Mutating a nanobody against a putative pre-16S rRNA nuclease

The surface covered by this nanobody was built around a set of beta strands, flanked by loops and helices, on the putative pre-16S rRNA nuclease from a Phycisphaerae bacterium. It mixed hydrophobic side chains, charged groups and exposed backbone. Binding was never measured, and every structure and outcome described here came from a computational prediction.

Target sequence: MPRIIAIDYGTKRIGLAVGDAALRIAMPWDVLDARNDPAADAQTVWDHLRRSGDPVETLVVGLPLNMDGTEGPQAQLVRTFGQALAELSSRPVEYVDERLSSFHAEQKFRPPGKSRNQKSRKPNRPLDAVAAAVILDAYFRQE

Starting nanobody: QVQLQESGGGLVQPGGSLRLSCAASGTIVSESLMGWYRQAPGKERELVASISHKDFTYYAESVEGRFTISRDNVKNTLYLQMNSLKPEDTAMYYCRDLFSDSWGQGTQVTVSS

The predicted pose of the binder on its target:
Amino acid sequence: MPRIIAIDYGTKRIGLAVGDAALRIAMPWDVLDARNDPAADAQTVWDHLRRSGDPVETLVVGLPLNMDGTEGPQAQLVRTFGQALAELSSRPVEYVDERLSSFHAEQKFRPPGKSRNQKSRKPNRPLDAVAAAVILDAYFRQE
Amino acid sequence: QVQLQESGGGLVQPGGSLRLSCAASGTIVSESLMGWYRQAPGKERELVASISHKDFTYYAESVEGRFTISRDNVKNTLYLQMNSLKPEDTAMYYCRDLFSDSWGQGTQVTVSS
């Protein structure tokens, strides 16, 4: 089965989602710790993907553009990460403008768990995997 | 060889509950990304719930708060607890191991008065 992996890259955490083109369904998968070093982080991601088994067809990376559509320092870090990942994997790396997320995709990946408590400032590590799934769903919608 | 066998479907009245089971062999449920999918007549198959090896869970909005995905690592079995069932939950339900790309045969759930 061809696997498509989406990545929400951050300097502290990396969210992962997986899906396939046949069903066009994105699933939140994992969160990895980052080291604020795009090249080392790309190696960490690629090693993780190799251990999970099946071949990766395409890698999809969220690109955090500024509100005016320009690239700031975070977008440059993401591109450095993506370039390193493309070299390591020898697979296509495609970027998705994170401003293209759809309202429907965000609703599909809402975390369960009903943490509808009033003090909701808890760090929620599953949200990074959900953010990756939103990126992947946006990728599937781009035709 | 991965095999997934669903059970626990049936006919139930609205508001009722069912628990689906998916017994797995040839794969380790606790190490994979496992999902429950459903397909109603004339509709596309959709993801209902998933659980990762780190217990990250996802639920479709239509079932959130009513369904709970879980697993038993000793029995190597995936579960879907379905509460407050509605007629629109009527579908064939499938277990999937995403990383082996394996599906069960499905179990029918019918919610009807």

Residues were numbered sequentially along each chain, rather than by an antibody scheme. In the starting model, the nanobody's L33, Y37, L47, L98 and F99 covered a hydrophobic patch formed by the target's V18, I25, M27 and W29. CDR2 ran alongside target residues P28 to V31, while R96 in CDR3 formed a salt bridge with target D20. Each trial mutated the parent sequence, meaning the best nanobody up to that point.

Trial 1. Y58F removed the hydroxyl from a CDR2 tyrosine that lay against the target's P28, K108 and F109. The variant scored about level with the parent sequence and was not kept. Phenylalanine touched the same residues, suggesting that the hydroxyl contributed little.

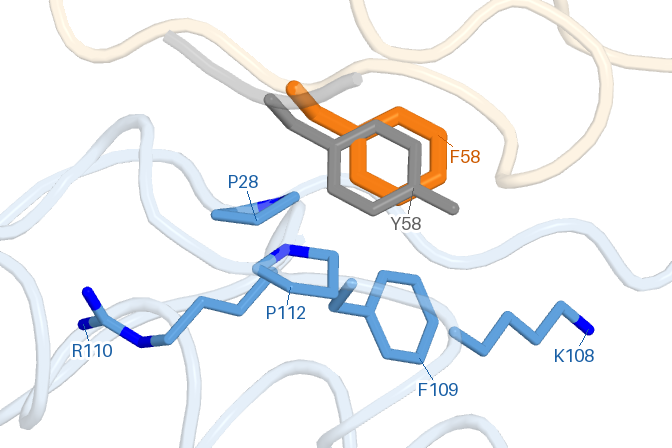
Y58F, with the old side chain in gray, the new one in orange, and target residues including P28, K108 and F109 in blue. These views use one predicted model apiece and draw its polar contacts as dashes; the description keeps to bonds found in a majority of the models.

Trial 2. S50V put a branched hydrophobic residue in place of a CDR2 serine that only grazed target M27 and P28. Predicted affinity was far lower, and the parent sequence stayed. The model could not place the variant reliably. Although those target neighbors were nonpolar, there may have been too little room for valine.

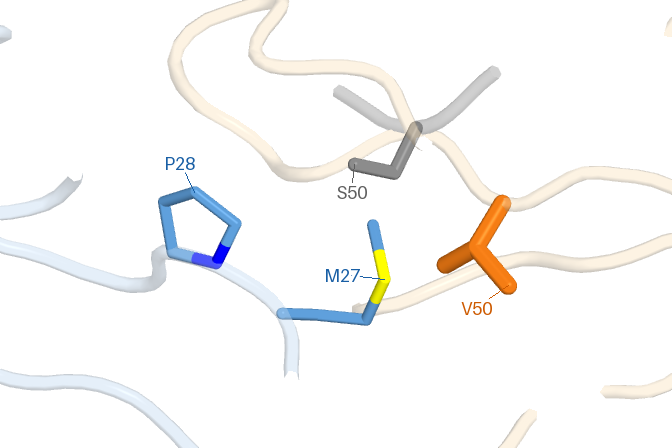
S50V beside target M27 and P28.

Trial 3. S50A/L98F trimmed the same lightly engaged serine and enlarged a CDR3 leucine that rested on target V18 and M27. The pair scored far below the parent sequence and was dropped. No dependable complex emerged, and the cause could have been the lost hydroxyl, the added ring or both.

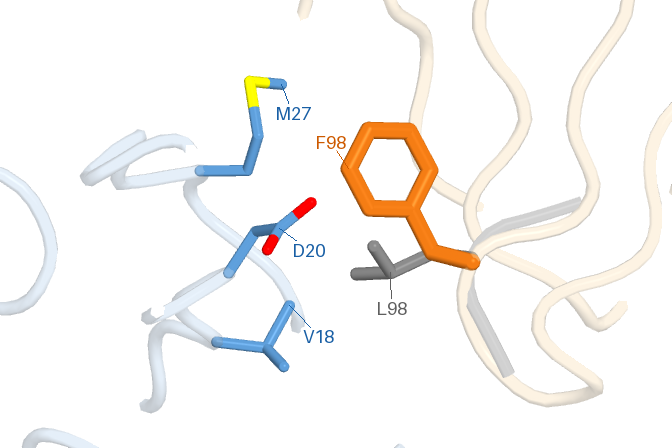
L98F with target V18, D20 and M27.

Trial 4. S50L introduced a longer hydrophobic side chain where serine had brushed target M27 and P28. It scored far below the parent sequence and was discarded, its placement uncertain. Every replacement tried here removed the hydroxyl, so serine's polarity may have mattered along with its size, though alanine was never tested alone.

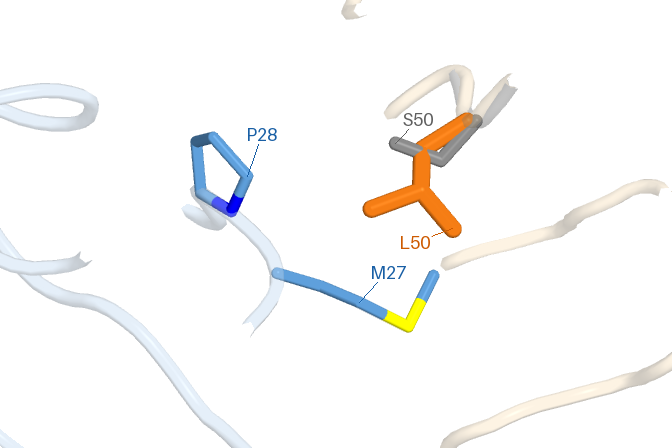
S50L overlaid on the parent's pose, near target M27 and P28.

Trial 5. F99Y added a hydroxyl to a CDR3 ring that contacted the target's V18 and W29. Predicted affinity was lower, so phenylalanine remained. The new contacts could not be trusted, but one possible cost was bringing a hydroxyl into a hydrophobic site without a hydrogen-bonding partner.

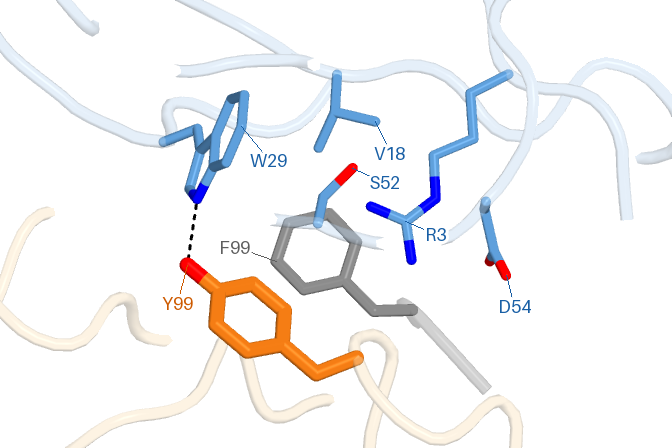
F99Y among target R3, V18, W29 and D54.

Trial 6. S52I replaced the CDR2 serine that hydrogen-bonded to the backbone of target W29. The mutation scored far below the parent sequence and was set aside. It gave no reliable binding geometry, plausibly because isoleucine added bulk and had no side-chain group to make that bond.

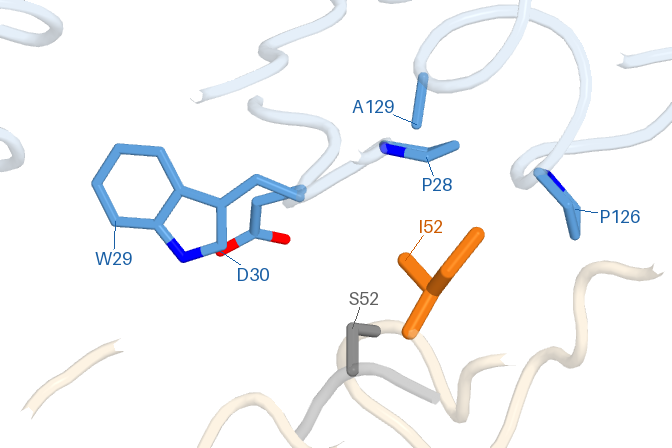
S52I near target P28, W29 and D30.

Trial 7. G35Y/Y58L placed a ring at a CDR1 glycine that scarcely reached target M27, and removed the ring lying against target P28, K108 and F109. With predicted affinity far lower, neither mutation went forward. The model found no convincing arrangement. Crowding by the new tyrosine was a reasonable suspicion, but the two effects could not be separated.

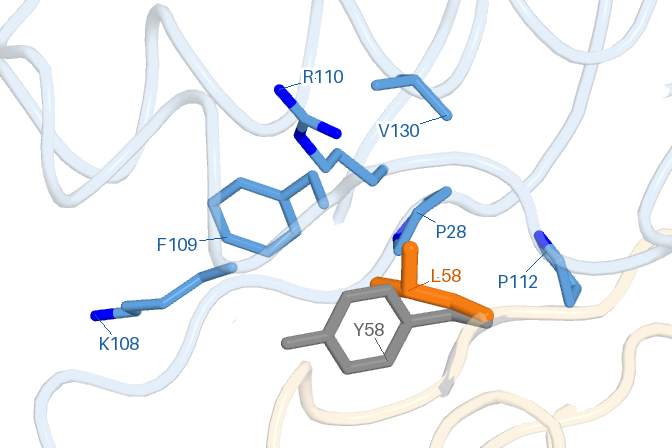
Y58L overlaid on the parent's pose, with target P28, K108 and F109.

Trial 8. F99W enlarged the aromatic side chain that met target V18 and W29. Predicted affinity was essentially unchanged, and the parent sequence was retained. Tryptophan kept those contacts, while nanobody H53 lost its packing against target D30 and nanobody K54 lost its hydrogen bond to the target's V31 backbone. Size alone therefore seemed unlikely to explain the earlier tyrosine result.

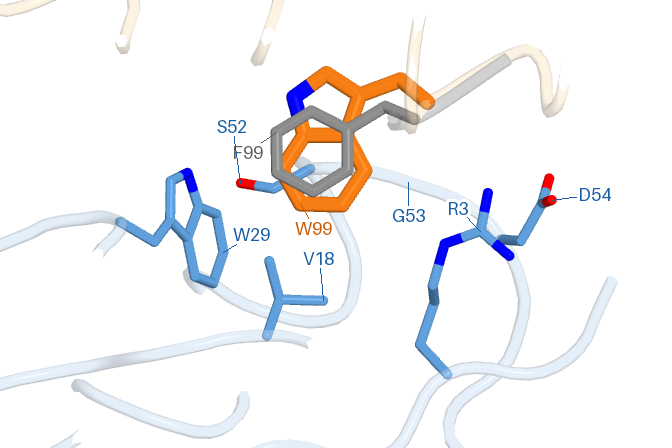
F99W with target R3, V18, W29 and D54.

Trial 9. S52V put valine, a carbon smaller than isoleucine, at the serine bonded to the target's W29 backbone. This variant scored far below the parent sequence and was rejected. Its position on the target was unresolved. Both substitutions here pointed to a need for a small, hydrogen-bonding side chain beside the strand.

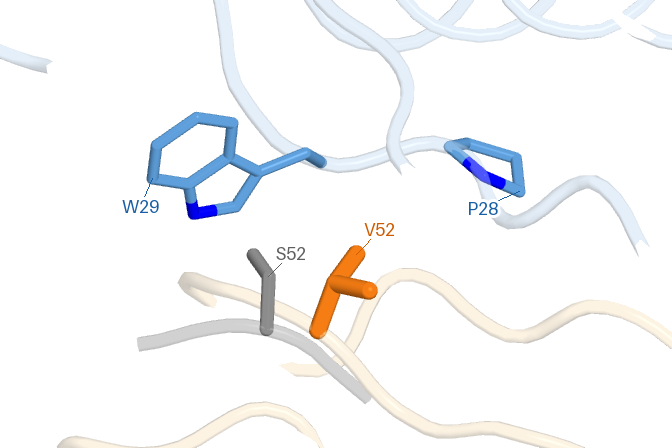
S52V next to target P28 and W29.

Trial 10. L98R exchanged the leucine on target V18 and M27 for a long, positively charged residue. Predicted affinity was higher, and the variant became the parent sequence. Arginine still touched target V18 and added a hydrogen bond to the target's G19 backbone, while nanobody Y37 picked up target M27. Arginine's hydrocarbon stem probably did some of leucine's work, leaving its tip free for polar contacts.

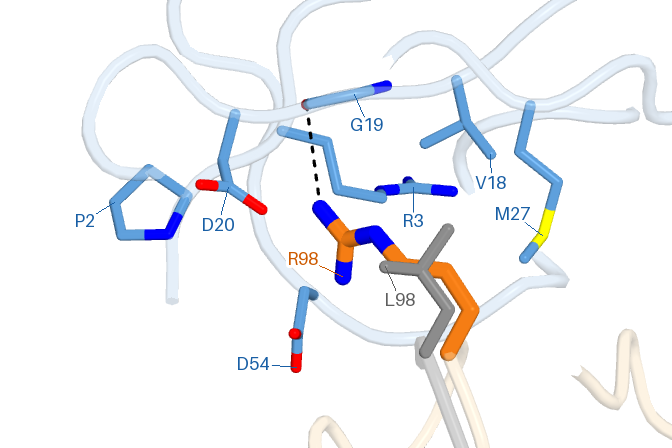
L98R among target V18, G19, D20 and M27.

Trial 11. K54H/R98K altered two basic residues. In CDR2, K54 had formed a salt bridge with target D30 and a hydrogen bond to the target's V31 backbone, while R98 in CDR3 had engaged target V18 and G19. The combination scored far below the parent sequence and was abandoned. No trustworthy pose was available. A mostly neutral histidine could have weakened the salt bridge, and lysine lacked arginine's broad hydrogen-bonding tip, but neither change was tested alone.

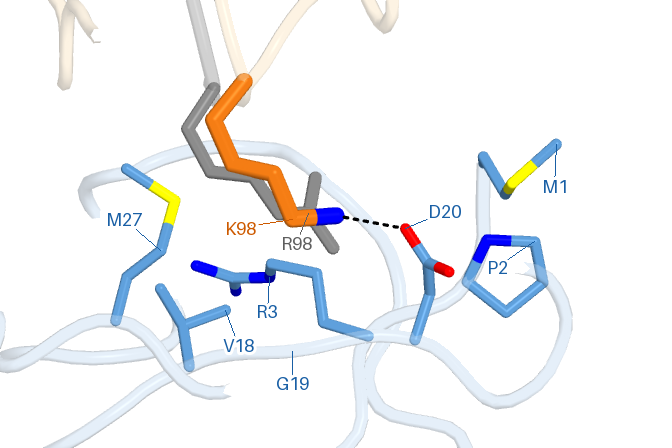
R98K with target V18, G19, D20 and M27.

Trial 12. Y58H substituted a smaller, more polar ring for a tyrosine that, in the current parent, rested only on target P28. The two sequences scored about the same, so tyrosine stayed. Histidine touched target P28 and F109. Nanobody L33, S52 and F99 gained packing against target V18, W29 and R3, respectively, and nanobody Y37 left target M27. These rearrangements brought no clear predicted benefit.

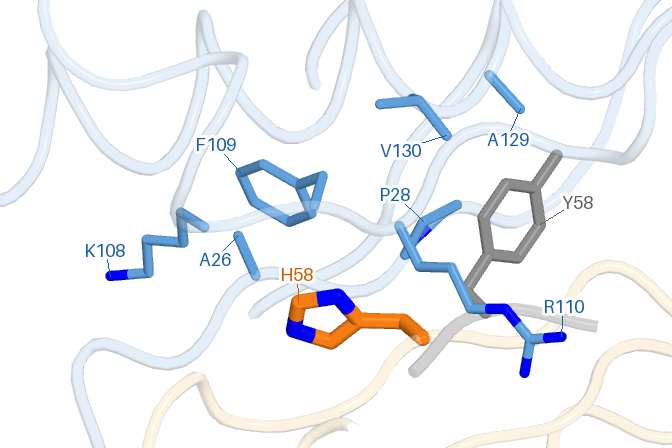
Y58H near target P28, K108 and F109.

Trial 13. F56Y/F99L changed a CDR2 phenylalanine that now touched target V31 and a CDR3 phenylalanine that touched target W29. Together they scored above the parent sequence, and both were carried forward. The new tyrosine contacted the target's P28, V31, P111, P112, A129 and V130, while leucine stayed on target W29. Nanobody L33 gained target V18, and nanobody S52 settled against target W29 and recovered its hydrogen bond to that backbone. Nanobody Y37 and Y58 lost target M27 and P28, respectively. The tyrosine's broad packing offered a plausible explanation, since aromatic rings sit well against prolines, but neither mutation could be credited alone.

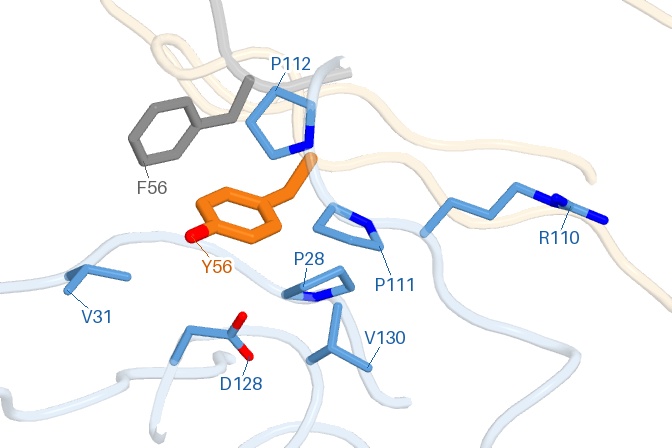
F56Y among target P28, V31, P111, P112 and V130.

Trial 14. L33I swapped a CDR1 leucine for its isomer at a position touching target V18, M27 and W29. Predicted affinity was far lower, and leucine was kept. The variant could not be positioned with confidence. Since size and hydrophobicity hardly changed, the likely problem was shape, with isoleucine branching closer to the backbone.

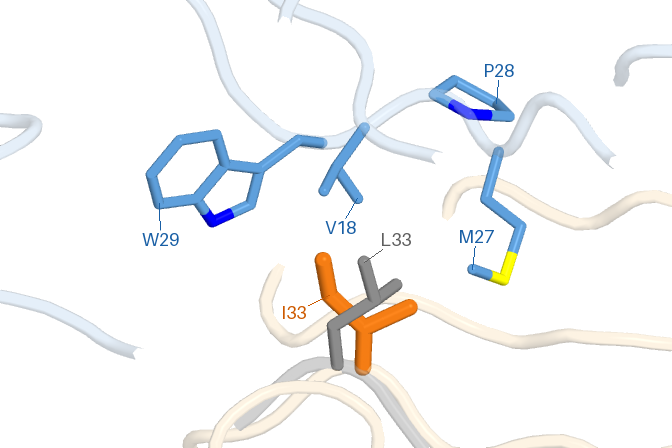
L33I with target V18, M27, P28 and W29.

Trial 15. Y59T shortened a CDR2 residue whose backbone was hydrogen-bonded to the backbone of target K108. It scored above the parent sequence and took its place. Threonine preserved the same bond, which required no ring, so the contacts did not explain the gain.

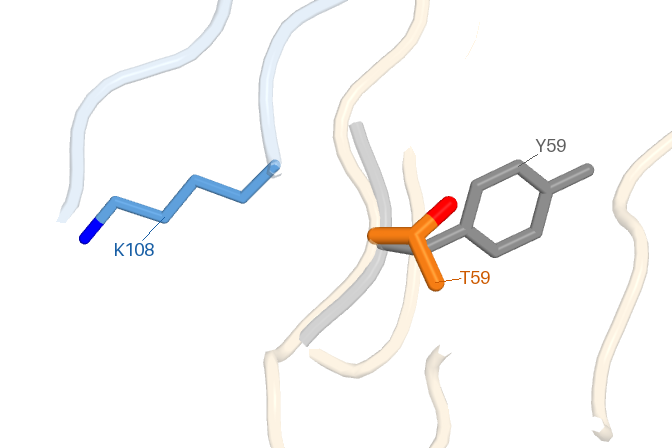
Y59T beside target K108.

Trial 16. D101H replaced a CDR3 aspartate that hydrogen-bonded to the backbone of target M1 and sat near another negative charge, target D54. The result was a far lower predicted affinity, and aspartate remained. Histidine lay against target D54 and hydrogen-bonded to it, but lost the bond to target M1. That link to the target's N-terminus may have been worth more than relief from charge repulsion.

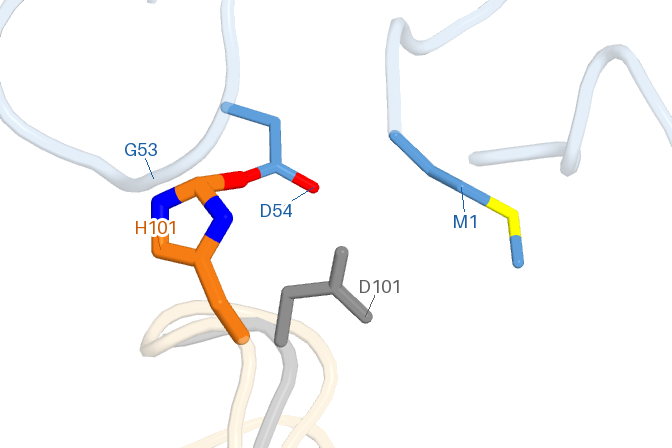
D101H with target M1, G53 and D54.

Trial 17. Y58A cut the tyrosine, by then resting on target K108 and F109, back to a methyl group. Alanine scored above the parent sequence and was adopted. It retained contact with target F109, and nanobody R98 gained packing against target D20. As phenylalanine and histidine had made little difference in earlier parents, the ring was perhaps dispensable, and removing it may have let the surrounding interface settle.

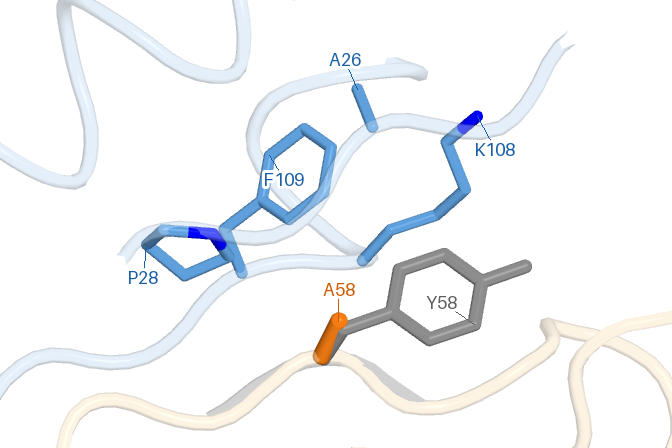
Y58A near target A26, P28, K108 and F109.

Trial 18. R98L restored the original leucine. The arginine had by now formed salt bridges with target D20 and D54, hydrogen bonds to the backbone of target M1 and P2, and packing against target R3, V18, D20 and M27. Predicted affinity was lower after the reversion, so arginine stayed. Leucine touched only target M27, while nanobody L33 lost that same methionine and nanobody Y37 lost target I25. This supported the inference that arginine's reach and polar tip suited the site.

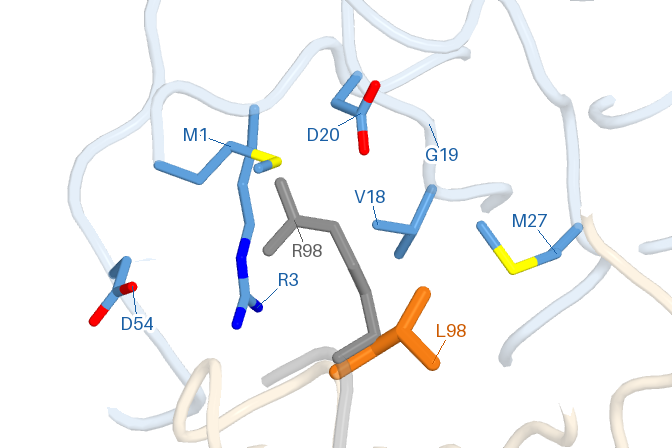
R98L among target M1, R3, V18, D20, M27 and D54.

The best design overall came from trial 17 and carried F56Y/Y58A/Y59T/L98R/F99L. It scored far above the starting nanobody, and its interface was predicted with confidence.

Final nanobody: QVQLQESGGGLVQPGGSLRLSCAASGTIVSESLMGWYRQAPGKERELVASISHKDYTATAESVEGRFTISRDNVKNTLYLQMNSLKPEDTAMYYCRDRLSDSWGQGTQVTVSS

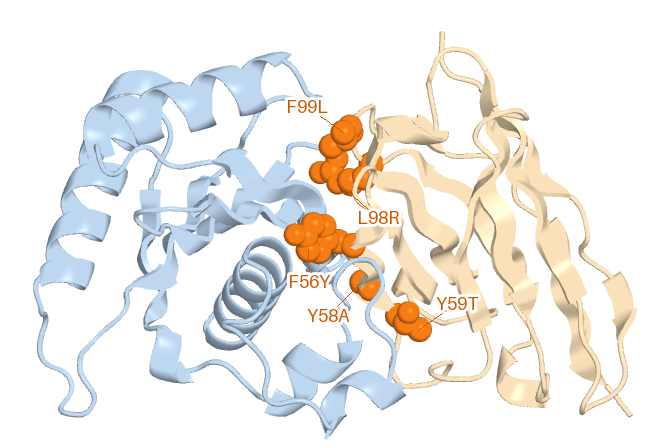
The final complex, with the target in pale blue, the nanobody in pale orange and the side chains that differ from the start as orange spheres.

Taken together, the predictions favored a hydrophobic center with polar contacts around it. The nanobody's L33, Y37, L47, L99 and W103 covered the target's V18, L23, I25, M27 and W29, with leucine strongly preferred over isoleucine at position 33. Beside that patch, the favored CDR3 had R96 paired with target D20, an arginine at 98 reaching target D20, D54 and the nearby backbone, and an aspartate at 101 bonded to target M1.

In CDR2, the predictions favored small, polar serines at 50 and 52, and the best design kept H53 and K54 against target D30. Tyrosine at nanobody position 56, favored jointly with leucine at 99, spread across prolines and other nonpolar target residues. Alanine at 58 and threonine at 59 were preferred to tyrosines in a stretch where nanobody T57 and T59 paired backbone to backbone with target R110 and K108. Framework E64 added salt bridges to target R110 and R116.

The nanobody changes that the predictions argued against were larger hydrophobic residues at 50 or 52, isoleucine at 33, leucine at 98, tyrosine at 99 and histidine at 101. S50A/L98F, G35Y/Y58L and K54H/R98K were also disfavored, although that evidence applied only to the pairs.